# Minibinder design against ribose 5-phosphate isomerase B

The target was ribose 5-phosphate isomerase B from Oscillibacter sp.

Target sequence: MVLKIVVGSEHAGAEYRAQLVRDLRDRGMDVTEICENEMLQGYPAVAEAAARLVTAGKAELGILICGTGIGMCMAAGKVPGIRAALCTDSYMGKMARRHNNANMLVFGSRVIGYANMVDILDTFLTETYEGGRHDARLAALREVESRYSKQ

Starting binder sequence: MTAKEMRKELKEIIKELKKLAKKSNPEDRKDLNRLIKQVEDIVDGSTDETLSFNLPAISVILVVYSLIPLTPKVKKKLSKIIERYKKVFKAR

Co-folded model of the target and the binder:
Amino acid sequence: MVLKIVVGSEHAGAEYRAQLVRDLRDRGMDVTEICENEMLQGYPAVAEAAARLVTAGKAELGILICGTGIGMCMAAGKVPGIRAALCTDSYMGKMARRHNNANMLVFGSRVIGYANMVDILDTFLTETYEGGRHDARLAALREVESRYSKQ
Amino acid sequence: MTAKEMRKELKEIIKELKKLAKKSNPEDRKDLNRLIKQVEDIVDGSTDETLSFNLPAISVILVVYSLIPLTPKVKKKLSKIIERYKKVFKAR
């Protein structure tokens, strides 16, 4: 099975996105690319489109890149079923998988270098969700989401 | 553009999507029917005052379904419908 990833960015993350898409495709991954355009104006629209591919099961992982990652992370988190992790180092990437079972990673191109971003992603990809006691915590997270969801 | 004009154009877009779905293989038809329902829900849930503010949500849905694995023939026809949407709602 080929890993299916969606990578999205607004203008500040565009160079990182373009390079990452090439690198992941060279590694044999099935990569869907999303950027700002007349249909998707602003980082919230890009984040929502990527998130929807993840929740629909059309991508196993979403990656969002903007200047700091903060806005993209907030926007993705508004989509029910998304567990978005803004990461600045490999420890965060490791735990995003192990403890939080993140299905979206978010990066800031003005915060971290490209090589660091790839290292974080590679760390995340090699790790496995631990399950166990974390299942109850994720269930509690879904309860918070459910109580305040506008869906 | 008035809310009445927007509803008319959106109904035409929906009609074209339904026509495409009917002529599509079962797997693509299932995806297209999900697209149609989501667009219909937004249009039907919008008041005259909110419709224009909800167009970006329709745009996101159209882009998402343009990116899923549909057969090439269906993908081409969906792209044409999306181009019609762009001409009506995204002209500057």

Every structure and binding outcome described here was predicted by computation rather than measured.

## 1. I36V and Q38E

The first mutant combined I36V and Q38E in the binder's second helix, and the calculation favored it. Binder Q38 had hydrogen-bonded to target R52, whereas E38 formed a salt bridge with it. Pairing opposite charges plausibly explains the gain, since position 36 had no lasting target contact as either residue, although the replacements were not tested separately. Both were carried forward.

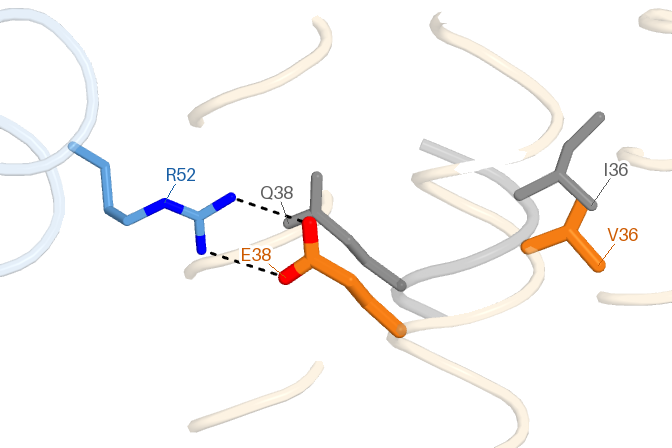
Q38E and I36V with target R52, showing old side chains in gray, new ones in orange and target residues in blue. Here and below, any dashes link polar atoms that lie close in one sampled model; a bond that most other predictions lack is treated as absent in the text.

## 2. E27K and P56M

With E27K and P56M, the calculation showed no real preference. Binder position 27 stayed off the target with either charge. In the third helix, P56 had made no stable contact, while the longer M56 reached target Q41 and A45. Nearby, binder I82 and F89 met target M39 and binder K90 left it. These changes brought no net advantage, and neither replacement was kept.

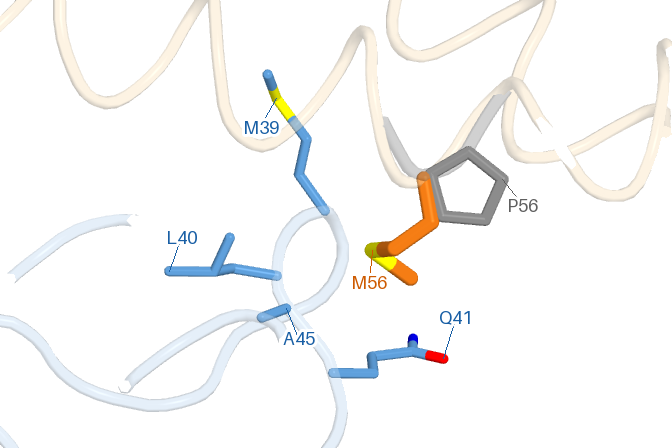
P56M with target M39, L40, Q41 and A45.

## 3. P56M and F89L

Pairing P56M with F89L gave a mutant favored by the calculation. This time binder M56 lay against target M39 and L40 as well as Q41 and A45. In the fourth helix, L89 settled against target E38 and M39, where F89 had lacked steady contact. Binder I82 also joined M39, while K90 left it.

The flexible methionine and smaller leucine appeared to enclose this target loop in nonpolar side chains. Because P56M had not helped alongside E27K, the gain may have needed F89L or the pair together. This mutant became the best design so far.

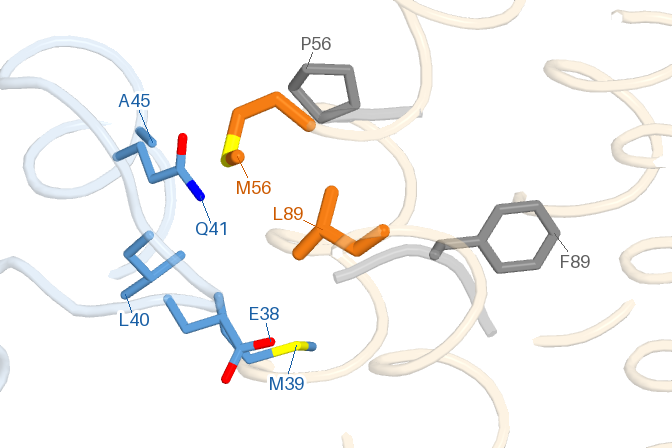
P56M and F89L with target E38, M39, L40, Q41 and A45.

## 4. M56V and V64L

The calculation strongly disfavored M56V with V64L. Valine at binder position 56, probably too short, lost the contacts with target M39, L40, Q41 and A45. Binder V64 had rested on A49 and R52 of the target helix, but the larger leucine shifted to R52 and L53. The hydrogen bond from binder R92 to target Q41 also disappeared. Either replacement could have been costly, and both were discarded.

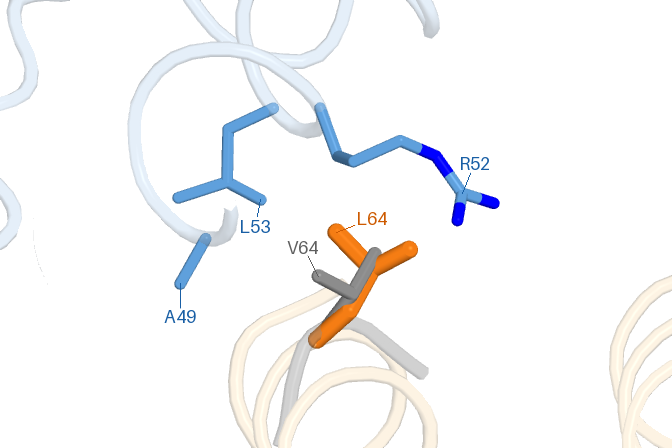
V64L with target A49, R52 and L53.

## 5. M56Q and K86F

A mutant carrying M56Q and K86F was disfavored. Glutamine is close to methionine in length, yet binder Q56 only grazed target Q41 and A45, suggesting that the site needs nonpolar character as well as reach. Binder F86 retained the lysine's contacts with target E38 and M39 but removed a positive charge beside that glutamate. Binder L62 and I82 also came away from M39. The best design so far was unchanged.

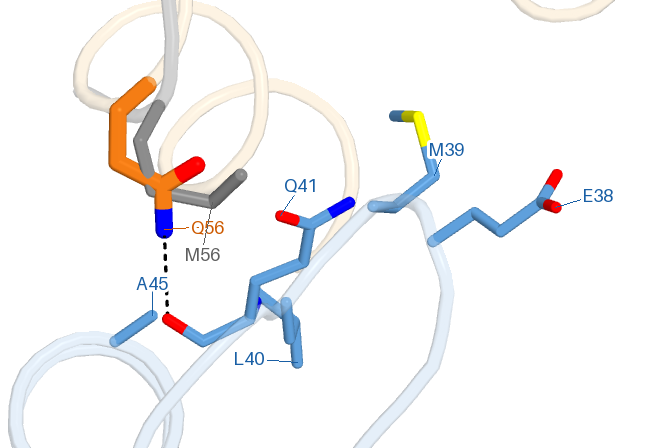
M56Q with target E38, M39, L40, Q41 and A45.

## 6. I68F and L89I

I68F together with L89I was neither favored nor disfavored. In a binder loop, I68 had only brushed target L53, while the larger phenylalanine lay against L53, A56 and K58. Binder I89, branched closer to the backbone than leucine, kept just a faint contact with target E38 and M39. A gain and a loss may have cancelled, or neither may have mattered much. The mutant was not adopted.

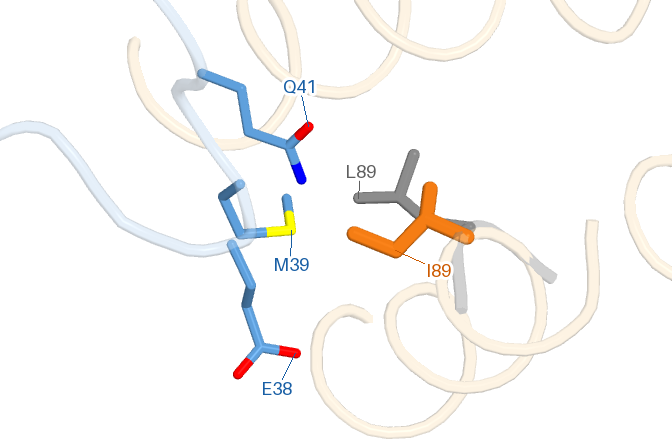
L89I with target E38, M39 and Q41.

## 7. L62F and L89S

The calculation disfavored the combination of L62F and L89S. Both binder leucines had pressed against target M39. The bulkier F62 hardly met it, and the small, polar S89 left it and only skimmed target E38. Binder R92 lost its hydrogen bond to target Q41 as well. Poorer nonpolar cover of M39 was the likely cause, and both leucines stayed.

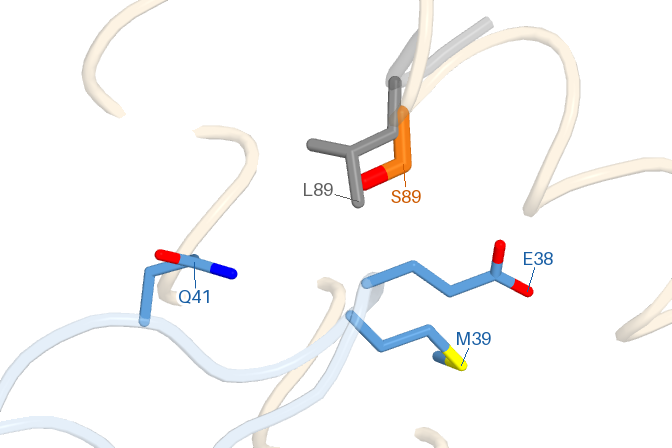
L89S with target E38, M39 and Q41.

## 8. E38W and Y65E

E38W and Y65E produced a heavily disfavored mutant. Binder W38 could lie against target R52 but could not replace the salt bridge. Binder Y65 had lightly touched the same arginine, and E65 made no steady contact, so the negative charge did not work from its new position. Binder L67 also lost target T32 and I34, and binder L62 lost M39, suggesting a wider disturbance. Neither replacement was retained.

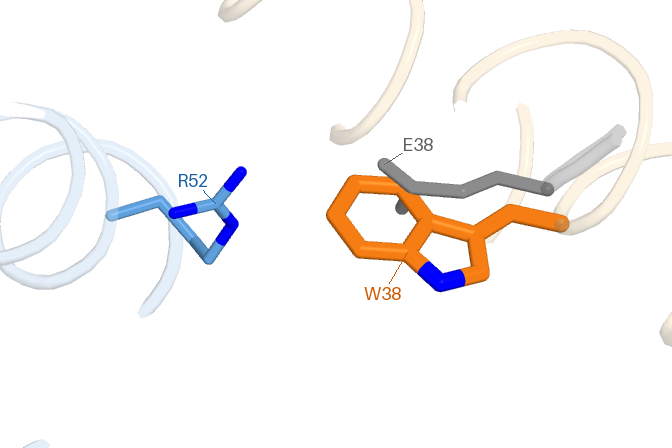
E38W with target R52.

## 9. V60Y and K86R

The V60Y and K86R mutant was strongly disfavored by the calculation. Binder V60 had fitted among target L40, A45, E48 and A49. Tyrosine gave up E48 and A49, reached M39 and hydrogen-bonded to the backbone of Q41, while binder M56 lost M39, L40 and A45. The large ring probably crowded out its neighbor. Binder R86 added a salt bridge with target E38, as did binder D31 with target K58, but these did not rescue the mutant, which was dropped.

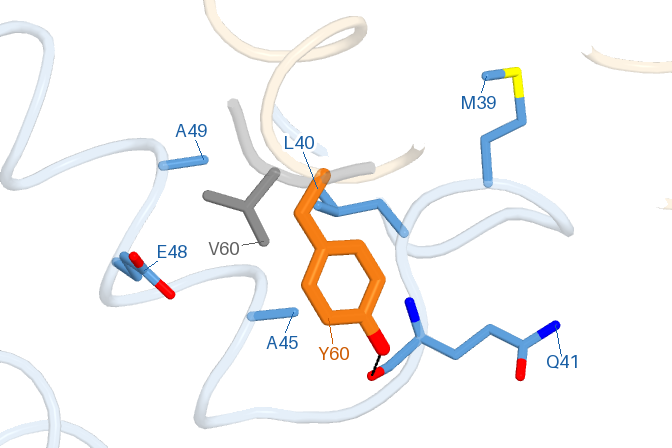
V60Y with target M39, L40, Q41, A45, E48 and A49.

## 10. L62P and L89S

Introducing L62P and L89S left the design strongly disfavored. Both binder leucines had contacted target M39, but the mutant's placement on the target was too uncertain for new contacts to be read. S89 had been less damaging alongside F62, which suggests that proline, lacking a backbone amide hydrogen, disrupted the binder's third helix. The best design so far stood.

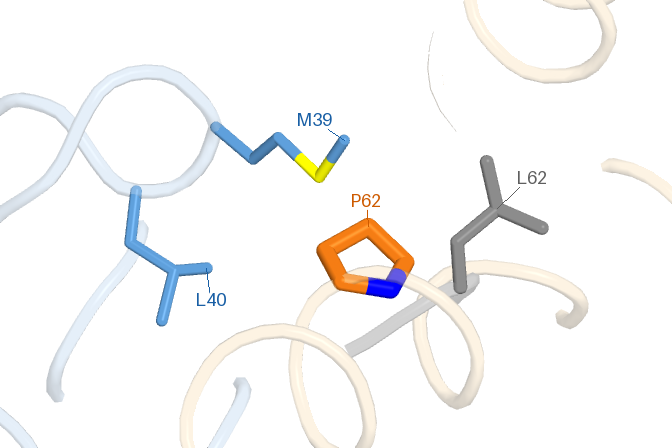
L62P with target M39 and L40.

## 11. L67E and L89I

The calculation was indifferent to L67E with L89I. Binder L67 had covered target T32, I34 and L53. Glutamate kept T32 and L53, lost I34 and added a backbone hydrogen bond with target K58. Binder I89 held on to target M39 but not E38. Position 67 thus seemed to tolerate a charge, perhaps because it lies at the edge of the interface. With no advantage, the replacements were set aside.

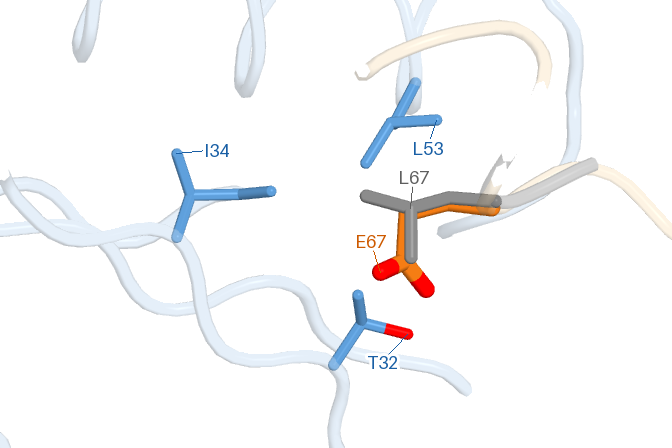
L67E with target T32, I34 and L53.

## 12. L62V and V64M

L62V combined with V64M was disfavored by a wide margin. Binder V62 still touched target M39, although binder I82 no longer did. Like leucine in mutant 4, methionine at binder position 64 left target A49 for L53 while keeping R52. The repeated pattern suggests that longer side chains do not fit opposite A49, though each came with a second replacement. L62 and V64 were retained.

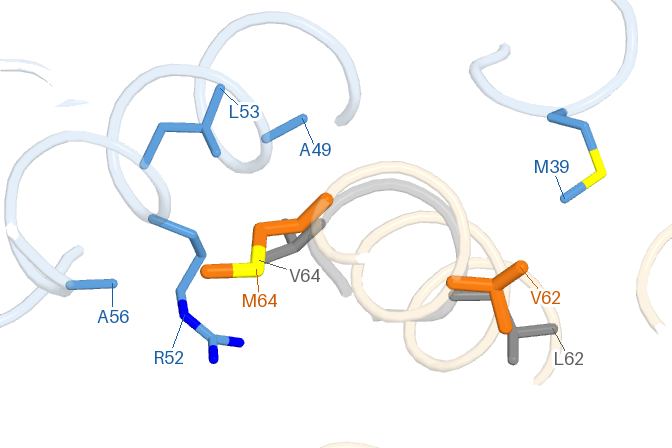
V64M and L62V with target M39, A49, R52, L53 and A56.

## 13. V60I and L89R

With V60I and L89R, the design was disfavored. Binder I60 touched the same target residues as valine, but neighboring M56 lost target M39 and L40. Binder R89 traded leucine's packing for hydrogen bonds to the backbone of target E38 and M39, and the bond from binder R92 to target Q41 vanished. The new polar contacts apparently did not make up for the lost nonpolar ones, and the mutant was not kept.

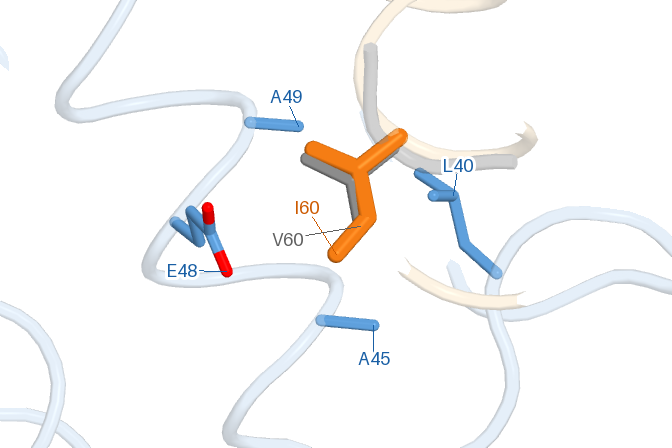
V60I with target L40, A45, E48 and A49.

## 14. V60I and L89M

The calculation also disfavored V60I when paired with L89M. Again binder I60 preserved valine's contacts while binder M56 lost target L40, hinting that even an extra methyl group crowds this site. Binder M89 left target M39 and only brushed target E38 and Q41, so being nonpolar was not enough to reproduce leucine's fit. Either change may have been responsible, and neither was carried forward.

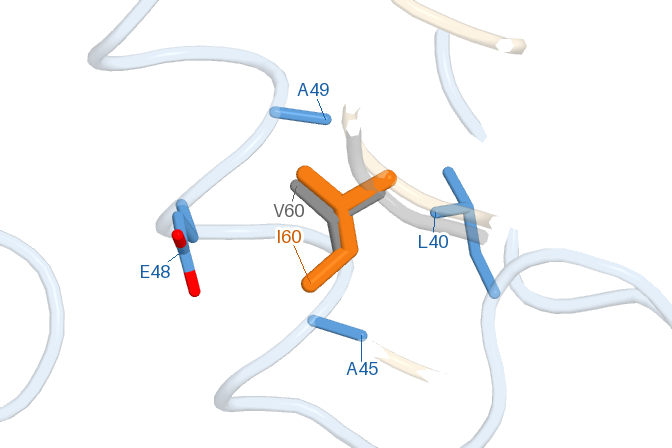
V60I with target L40, A45, E48 and A49.

## 15. E38N and K86A

Shortening two binder side chains through E38N and K86A was disfavored by the calculation. The neutral N38 scarcely reached target R52, and the salt bridge was gone. A86 lost the lysine's contact with target E38 and kept little with M39, which binder L62 also left. Both losses probably contributed, and the best design so far remained in place.

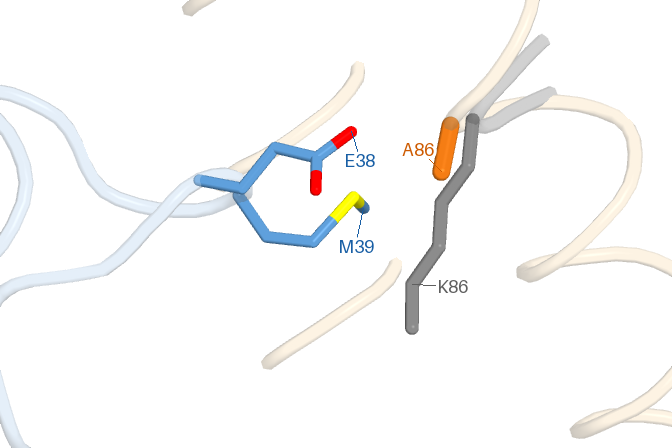
K86A with target E38 and M39.

## 16. E38Q and I82P

The calculation strongly disfavored E38Q with I82P. Restoring glutamine at binder position 38 turned the salt bridge with target R52 back into a hydrogen bond. Binder P82 still touched target M39, as isoleucine had, so its contacts do not explain the large drop. Proline may have destabilized the fourth helix, compounding the loss of charge pairing. Both replacements were discarded.

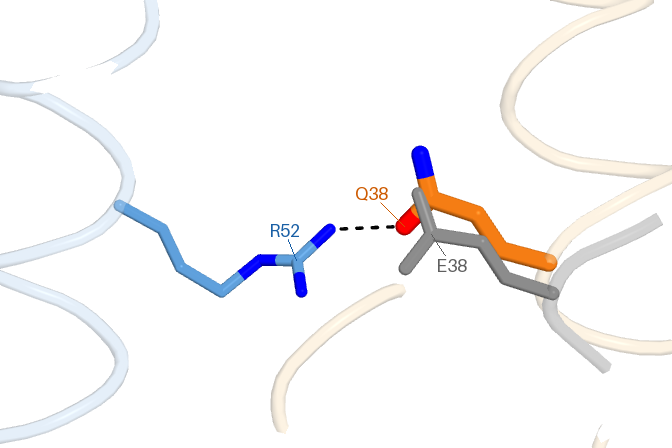
E38Q with target R52.

## What the predictions favor for this target

The best design overall was mutant 3, carrying I36V, Q38E, P56M and F89L. The calculation strongly favored it over the starting binder and modelled its interface with confidence.

Final binder sequence: MTAKEMRKELKEIIKELKKLAKKSNPEDRKDLNRLVKEVEDIVDGSTDETLSFNLMAISVILVVYSLIPLTPKVKKKLSKIIERYKKVLKAR

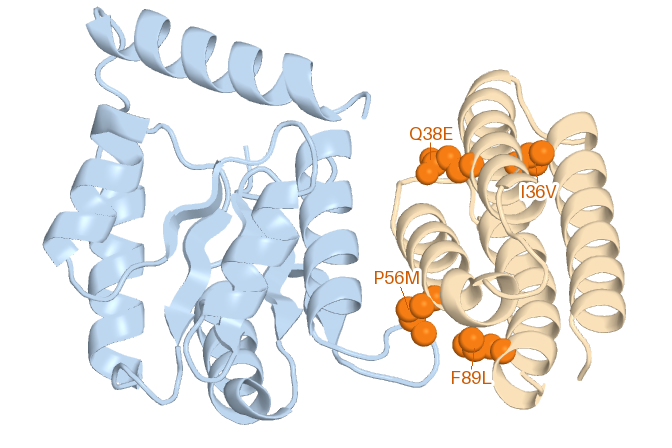
The whole final complex, with the target in pale blue, the binder in pale orange and side chains that differ from the start as orange spheres.

The predictions favored close, largely nonpolar packing around target M39, supplied by binder M56, S59, L62, V63, I82, Y85, K86 and L89. Position 56 appeared to need a long nonpolar side chain. Leucine suited positions 62 and 89, with isoleucine tolerated at 89. Binder K86 also lay against target E38, and binder R92 hydrogen-bonded to target Q41.

Against the target helix, the predictions favored compact valines at binder positions 60 and 64, near A45 and A49, and a glutamate at binder position 38 to pair with R52. Binder positions 67 and 68 seemed more permissive.

Since replacements came in pairs, these preferences are inferences. They point to avoiding larger residues at binder positions 60 and 64, loss of the negative charge at 38, prolines at helical positions 62 and 82, and polar contacts gained at the expense of packing around target M39.